The target was a nucleotidyl transferase domain-containing protein from Gammaproteobacteria.

Target sequence: MNAVILAAGFGRRLLPLTKDIPKPLLKVRGKNLIDYHIESLSKAGIGKIIINTHYLPELIEDHVSEKYQGLDIQFSREDKILGTGGGLKQAASLLNDDPILVINTDNFLEEDYKKFINNSSSRVFVCKDKNGDFDIQDGKVKVGADKTYRFIGISIVKKSDILEVGHDEFDYWQDYLKLKAIDGNLLAEEIDFNCYHVGTIESLNNINHE

Starting minibinder sequence: SPLSAYLRDARDLEEARELFYRAAEELPEAMREGFEANVDDIMRFLSLVEDDDSVETREEARRKLRFYLDY

A model of the two together, with the target as the first chain:
């Protein structure tokens, strides 16, 4: 199984921290956010990692290339805004194997990443959240019902399914996963460990002050 | 936001263009350059909606507006 780390976003809600530092290089408990993901993927036995870049791409690419010379890491640099879905689609075109483990860098996880790759079924990983976005019914995401779960930014997708999307610029959740959920076709796996959203200065400070 | 209001009622392309560029002014330069490179593409696509008033074309225009507003 190959992995894609989604690292192209602006991190606008983390301004002014992200003015000169891309979100994947922000420190979480003294370590770069992207380094947690790369090292956890390597420990889980992931052979090839694609990292998409757009905002301040040289900072990400130079850091990763210098620190992880012994790993099979390839960059998918984006010349314009593609979104998480468009970025994933471009990165997927560089891979020969199915399925793809997709990691959004806006989450911090205290868990062994082997738990995500136990089987190859296309699915999203979710956690309970009282401020969530959807419900889970019969192992599937249910939009428009109780809102006690959220997508944690980790999923498994078939390369062929993402390449078949008719947009080149799109959001992975809004323009793809949510539509599959509305159609009753989005499988979910609930995690039973801490997952922290790294989306605002407040959330980052809360994680760092534990 | 003003751009979210345009998404609901896309009647004035000149006003929409002004709102996009005004929203970009408060971004760091590196973010603004990436954002503005896409604005011309979205404005060209919105002008096609006036020539092709199909449901599919209008829905795609609204999806593109939401996409750029939320990025």
């Amino acid at each position: 199984m190959n992995a894609v780390i989604l690292a192209a976003g602006f991190g606008r809600r983390l301004l002014p921290l992200t003015k000169d530092i891309p979100k994947p290089l922000l420190k979480v408990r003294g370590k770069n956010l992207i380094d947690y993901h790369i090292e956890s993927l390597s420990k889980a036995g992931i052979g090839k990692i694609i990292i998409n870049t757009h905002y301040l791409p040289e900072l990400i690419e130079d850091h990763v290339s210098e620190k992880y010379q012994g790993l099979d890491i390839q960059f998918s640099r984006e010349d314009k805004i593609l979104g998480t879905g468009g970025g994933l689609k471009q990165a997927a075109s560089l891979l020969n194997d199915d399925p793809i483990l997709v990691i959004n860098t806006d989450n911090f996880l205290e868990e062994d990443y082997k738990k995500f790759i136990n089987n190859s079924s296309s699915r999203v990983f979710v956690c309970k959240d009282k401020n969530g976005d959807f419900d889970i019914q019969d192992g599937k995401v249910k939009v428009g019902a109780d809102k006690t779960y959220r997508f944690i930014g980790i999923s498994i997708v078939k390369k062929s399914d993402i390449l078949e999307v008719g947009h080149d610029e799109f959001d992975y959740w809004q323009d793809y996963l949510k539509l599959k959920a509305i159609d009753g076709n989005l499988l979910a796996e609930e995690i039973d460990f801490n997952c922290y959203h790294v989306g605002t200065i407040e959330s980052l400070n809360n994680i760092n002050h534990e | 936001s003003p751009l979210s209001a345009y998404l609901r009622d896309a009647r004035d392309l000149e006003e929409a263009r002004e709102l996009f560029y005004r929203a970009a002014e408060e971004l760091p330069e590196a973010m603004r350059e990436g954002f503005e490179a896409n604005v011309d593409d979205i404005m060209r696509f919105l002008s096609l909606v006036e020539d092709d008033d199909s449901v599919e074309t209008r829905e795609e225009a609204r999806r593109k507006l939401r996409f750029y507003l939320d990025y």

All structures were predicted, and every binding outcome was inferred from them rather than measured.

The first design combined the binder mutations Leu13Glu and Phe67Met, and its predicted binding was stronger than that of the starting sequence. The original binder could not be placed reliably on the target, whereas this one could. Met67, in helix 4, lay against the target's Leu82, Gly83, Glu169 and Phe170, while Glu13, in helix 2, made no consistent contact. Flexible methionine may have fitted better than a rigid ring, but neither mutation was tested alone. Both were retained, and this design became the incumbent, the best so far and the basis for further mutation.

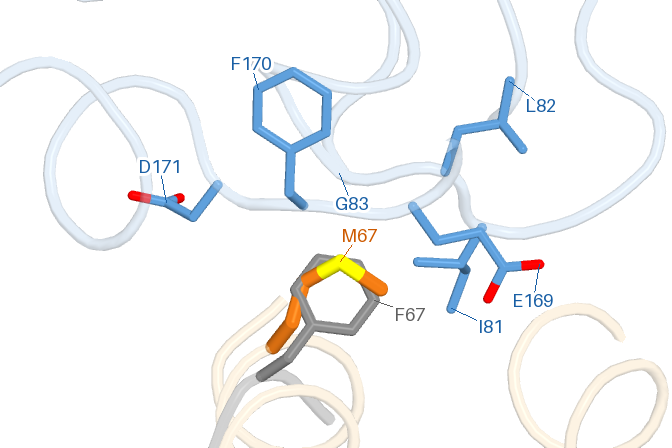
Phe67Met is shown with the old side chain in gray, the new one in orange, and target residues Ile81, Leu82, Gly83, Glu169, Phe170 and Asp171 in blue. Each close-up shows one of several predicted models, with close polar atoms joined by dashes; a bond that most other predictions lack is treated as absent in the text.

Tyr71Val, when placed in the incumbent, shifted predicted binding sharply for the worse. The binder's C-terminal tyrosine had hydrogen-bonded to the backbone of target Ala8 and nestled among Gly9, Phe10, His54, Ile81 and Gly83. With valine, which was probably too short to fill this site and offered no hydroxyl, no dependable binding mode emerged.

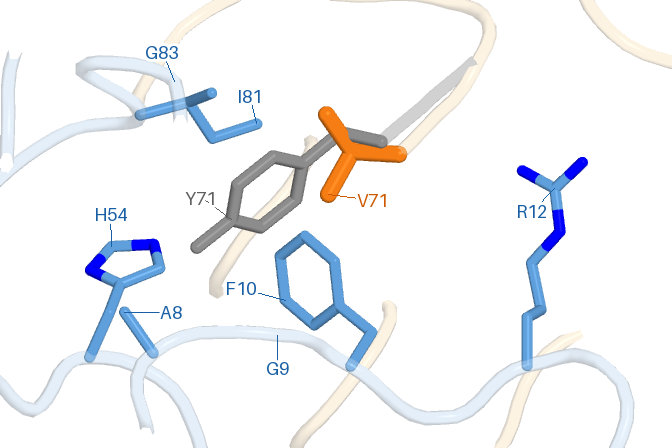
Tyr71Val is shown among target residues Ala8, Gly9, Phe10, His54, Ile81 and Gly83.

In comparison to the incumbent, the binder carrying Leu69Arg showed a loss of predicted affinity. This helix 4 position formed a backbone hydrogen bond to target Arg12 both before and after mutation. The contacts therefore did not explain the loss, although a positive charge near Arg12 may have been unfavorable.

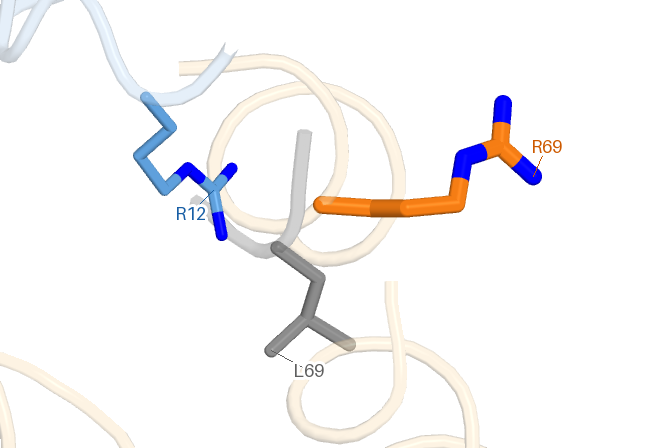
Leu69Arg is shown beside target Arg12.

In silico, the affinity of the design pairing Lys64Ala with Tyr71Leu declined steeply relative to the incumbent. The mutations removed both the helix 4 lysine that had formed a salt bridge with target Glu169 and the tyrosine that had reached target Ala8 and Phe10. The binder's placement became uncertain, and the two effects could not be separated.

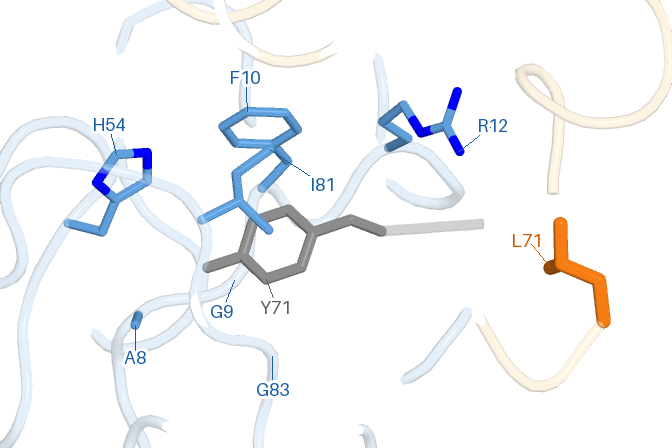
Tyr71Leu is shown near target Ala8, Phe10, His54 and Ile81, with the variant overlaid on the earlier pose.

The Leu69Phe design was assessed next, and its modelled binding was stronger than that of the incumbent. The backbone hydrogen bond to target Arg12 persisted, while binder Leu27 lost its contact with that arginine. No new interaction accounted for the gain, so the ring may have acted indirectly, perhaps through the binder's own packing. Phe69 was carried forward.

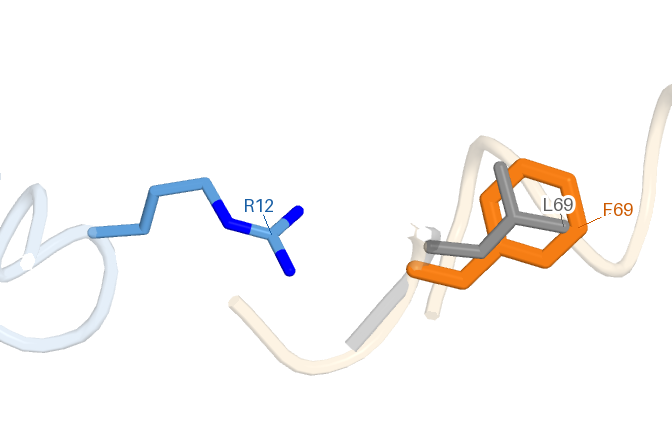
Leu69Phe is shown beside target Arg12.

Introducing Met67Lys into the new incumbent shifted predicted binding in a strongly unfavorable direction. Methionine had contacted target Leu82, Gly83, Glu169 and Phe170. The binder now docked differently, with lysine resting against Phe170 and hydrogen-bonding to the Glu169 backbone. A charged tip was presumably a poor substitute for a nonpolar one beside Leu82.

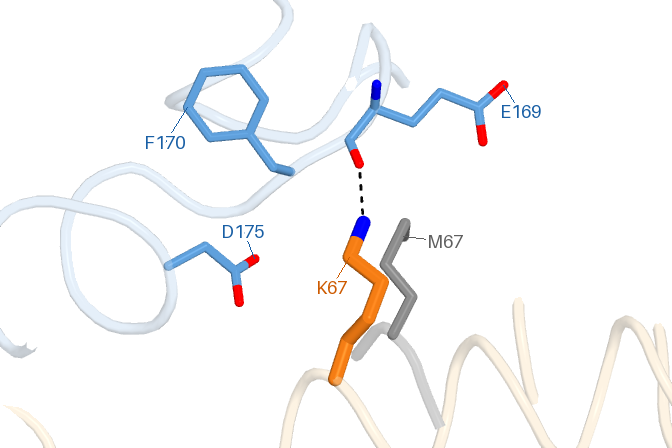
Met67Lys is shown with target Glu169, Phe170 and Asp175, with the earlier binder overlaid on the variant's pose.

Compared with the incumbent, the binder carrying Asp70Arg showed a large loss of computed affinity. Asp70, in helix 4, had only grazed target Arg12, whereas the arginine formed a salt bridge with target Asp168 in an altered binding arrangement. Reversing the charge near Arg12 may have disfavored the original orientation, and the new ion pair evidently did not compensate.

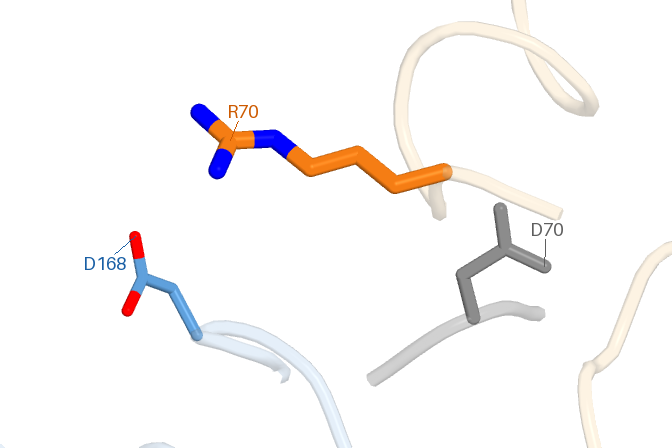
Asp70Arg is shown with target Asp168, with the earlier binder overlaid on the variant's pose.

In silico, the affinity of the Asn38Lys design was on par with that of the incumbent. Asn38, in helix 3, had touched target Ile81. Lysine kept this contact and formed a salt bridge with target Glu169, but also lay against the like-charged Lys80. Binder Lys64 gained a hydrogen bond to the Glu169 backbone, while binder Arg63 lost its own, along with its contacts to target His167. These changes appeared to cancel, and the mutation was not kept.

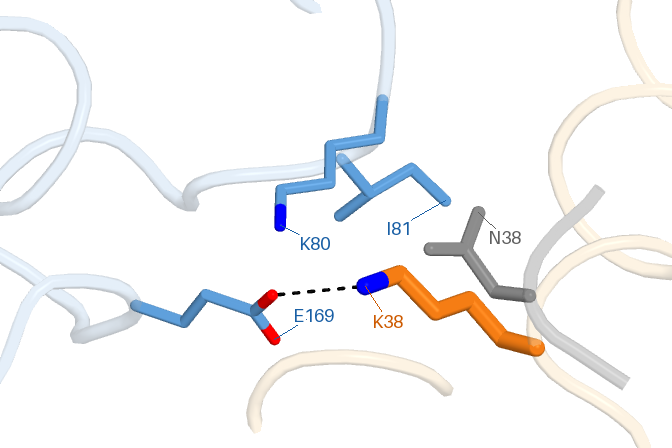
Asn38Lys is shown with target Lys80, Ile81 and Glu169.

For the Tyr71Phe design, predicted binding was weaker than that of the incumbent. The ring occupied the same site but could no longer hydrogen-bond to the backbone of target Ala8. Binder Phe35 also lost contact with target Arg12, and binder Glu60 lost its hydrogen bond to target His167. The penalty was milder than with valine, suggesting that both ring and hydroxyl contributed.

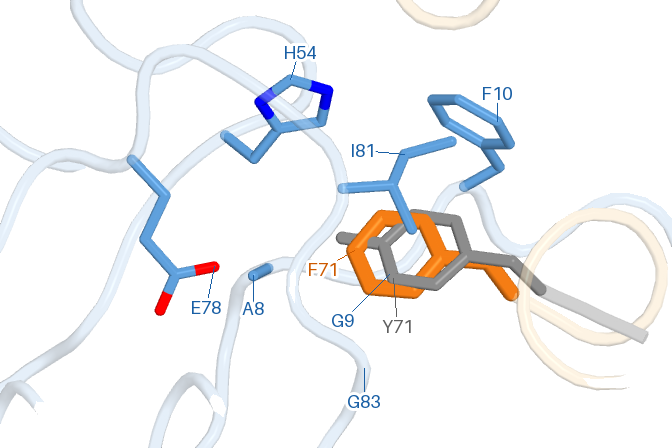
Tyr71Phe is shown among target Ala8, Gly9, Phe10, His54, Ile81 and Gly83.

Glu60His, when placed in the incumbent, shifted modelled binding unfavorably. The helix 4 glutamate had hydrogen-bonded to target His167, whereas histidine found no lasting partner. Binder Arg63 also lost its interactions with His167 and the Glu169 backbone. Together these losses seemed to outweigh the additional contacts of binder Tyr71 with target Ala8 and Phe10.

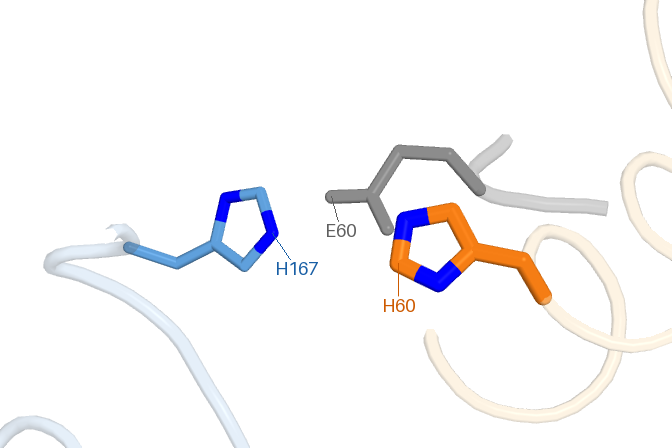
Glu60His is shown beside target His167.

Relative to the incumbent, the binder carrying Tyr71Asn showed a severe loss of predicted affinity. No well-defined complex was obtained. Asparagine can form hydrogen bonds, but it probably lacked both the reach to meet target Ala8 and the surface to cover Phe10, His54 and Ile81.

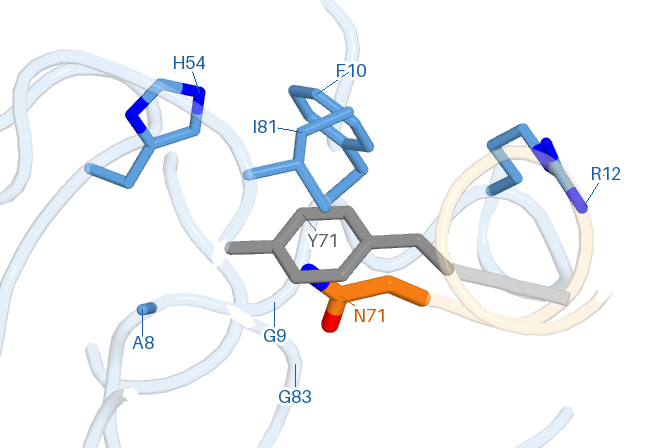
Tyr71Asn is shown among target Ala8, Gly9, Phe10, His54, Ile81 and Gly83.

The computed affinity of the Arg63His design declined relative to the incumbent. From helix 4, arginine had formed a salt bridge with target Asp175 and hydrogen bonds to His167 and the Glu169 backbone. Histidine touched only Asp175, to which it hydrogen-bonded. Binder Glu60 also lost its bond to His167, and binder Lys64 exchanged its Glu169 salt bridge for a backbone hydrogen bond. Arginine's length and charge probably held this network together.

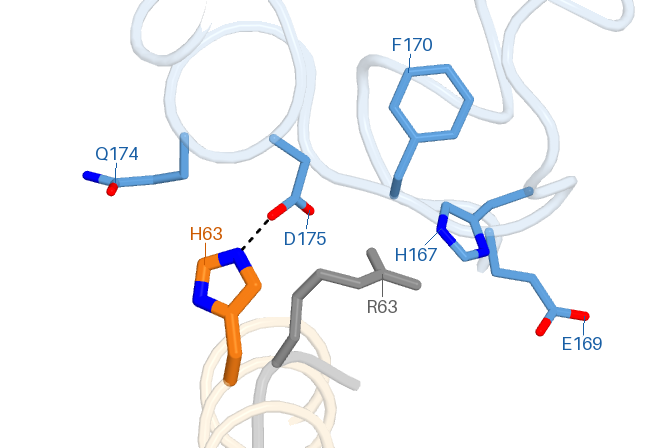
Arg63His is shown with target His167, Glu169, Phe170, Gln174 and Asp175.

When the Phe69His design was assessed, its predicted binding was weaker than that of the incumbent. The backbone hydrogen bond to target Arg12 again survived, although binder Phe35 lost contact with that residue. The results at position 69 suggested a preference for a large hydrophobic side chain, which its direct contacts did not explain.

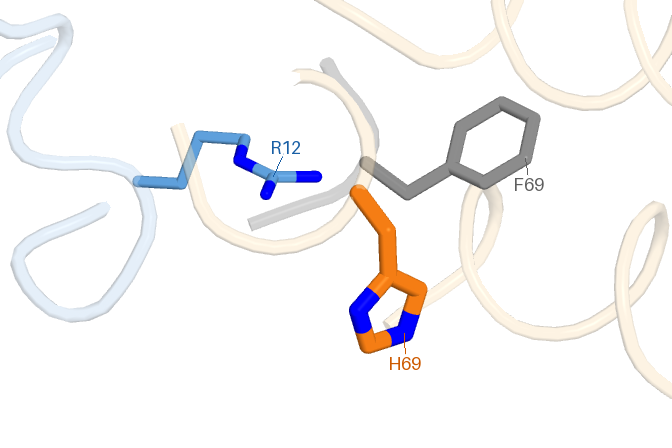
Phe69His is shown beside target Arg12.

Glu60Arg and Met67Arg, placed together in the incumbent, greatly weakened predicted binding. Glu60 had bonded to target His167, and Met67 had lain against target Leu82 and Phe170, but with two arginines the binder found no reliable position. A charge at position 67 was a plausible cause, given the lysine result, although neither mutation was isolated.

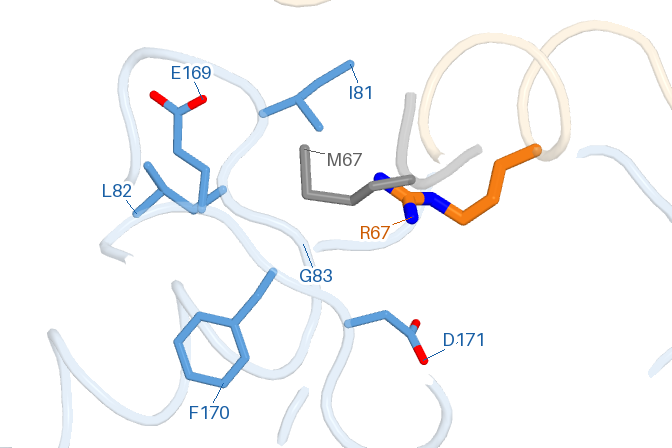
Met67Arg is shown near target Leu82, Gly83, Glu169 and Phe170, with the variant overlaid on the earlier pose.

In comparison to the incumbent, the binder carrying Asn38His showed a gain in predicted affinity. Where asparagine had only touched target Ile81, histidine also hydrogen-bonded to its backbone and contacted Lys80. A largely neutral ring probably suited that neighbor better than lysine had. A close approach of like charges between binder Asp41 and target Glu169 disappeared. So did the bond from binder Glu60 to target His167, which was apparently dispensable. His38 was carried forward.

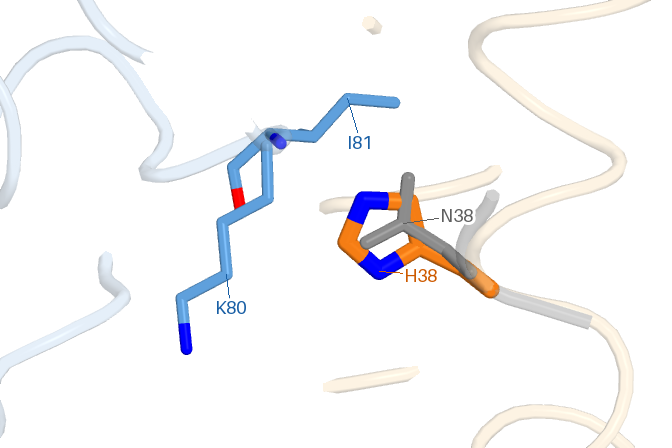
Asn38His is shown with target Lys80 and Ile81.

In silico, the affinity of the design combining Met31Gln and His38Ala fell far below that of the new incumbent. Met31, in helix 3, had rested against target Phe10, Leu15, Thr18 and Tyr55. Glutamine gained hydrogen bonds to Tyr55 and the backbones of Phe10 and Thr18, but lost Leu15. Ala38 merely brushed target Ile81, and binder Ala30 and Phe35 also lost contacts. Reduced packing along helix 3 may have outweighed the added hydrogen bonds, although the share of each mutation was unknown.

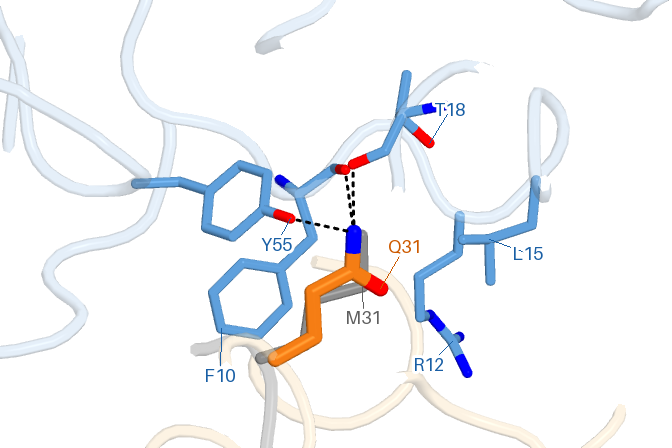
Met31Gln is shown with target Phe10, Arg12, Leu15, Thr18 and Tyr55.

The best design overall carried Leu13Glu, Asn38His, Phe67Met and Leu69Phe. Its predicted binding was far stronger than that of the starting binder, and its interface was modelled with confidence.

Final sequence: SPLSAYLRDARDEEEARELFYRAAEELPEAMREGFEAHVDDIMRFLSLVEDDDSVETREEARRKLRMYFDY

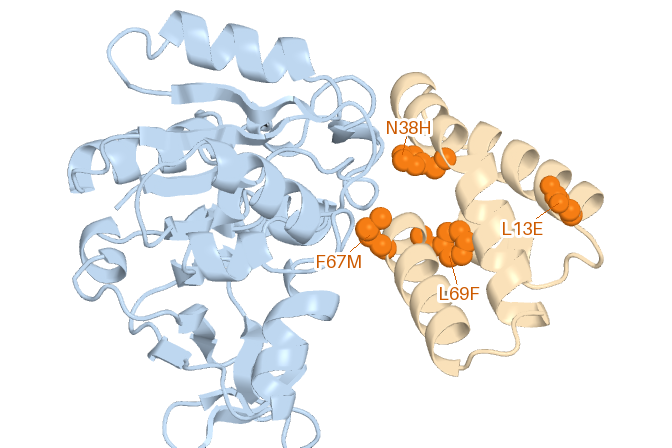
The final complex is shown with the target in pale blue, the binder in pale orange, and side chains that differ from the start as orange spheres.

Taken together, the predictions favored a binder anchored by tyrosine at position 71, with its ring against target Phe10, His54 and Ile81 and its hydroxyl at the Ala8 backbone. They also favored a flexible nonpolar methionine at 67 beside target Leu82 and Phe170, a hydrogen-bonding histidine at 38 beside target Ile81 and, for less clear reasons, phenylalanine at 69. Long basic side chains complemented the target's acidic residues, with binder Arg63 and Arg66 pairing with Asp175 and binder Lys64 with Glu169. Binder Met31 and Phe35 covered the surface around target Phe10, although of these five binder residues only Arg63 was tested alone. The predictions disfavored smaller nonaromatic residues at 71, positive charge at 67, 69 or 70, and histidine at 60, 63 or 69, and they did not reward a new salt bridge or hydrogen bond when the binder also left its established pose.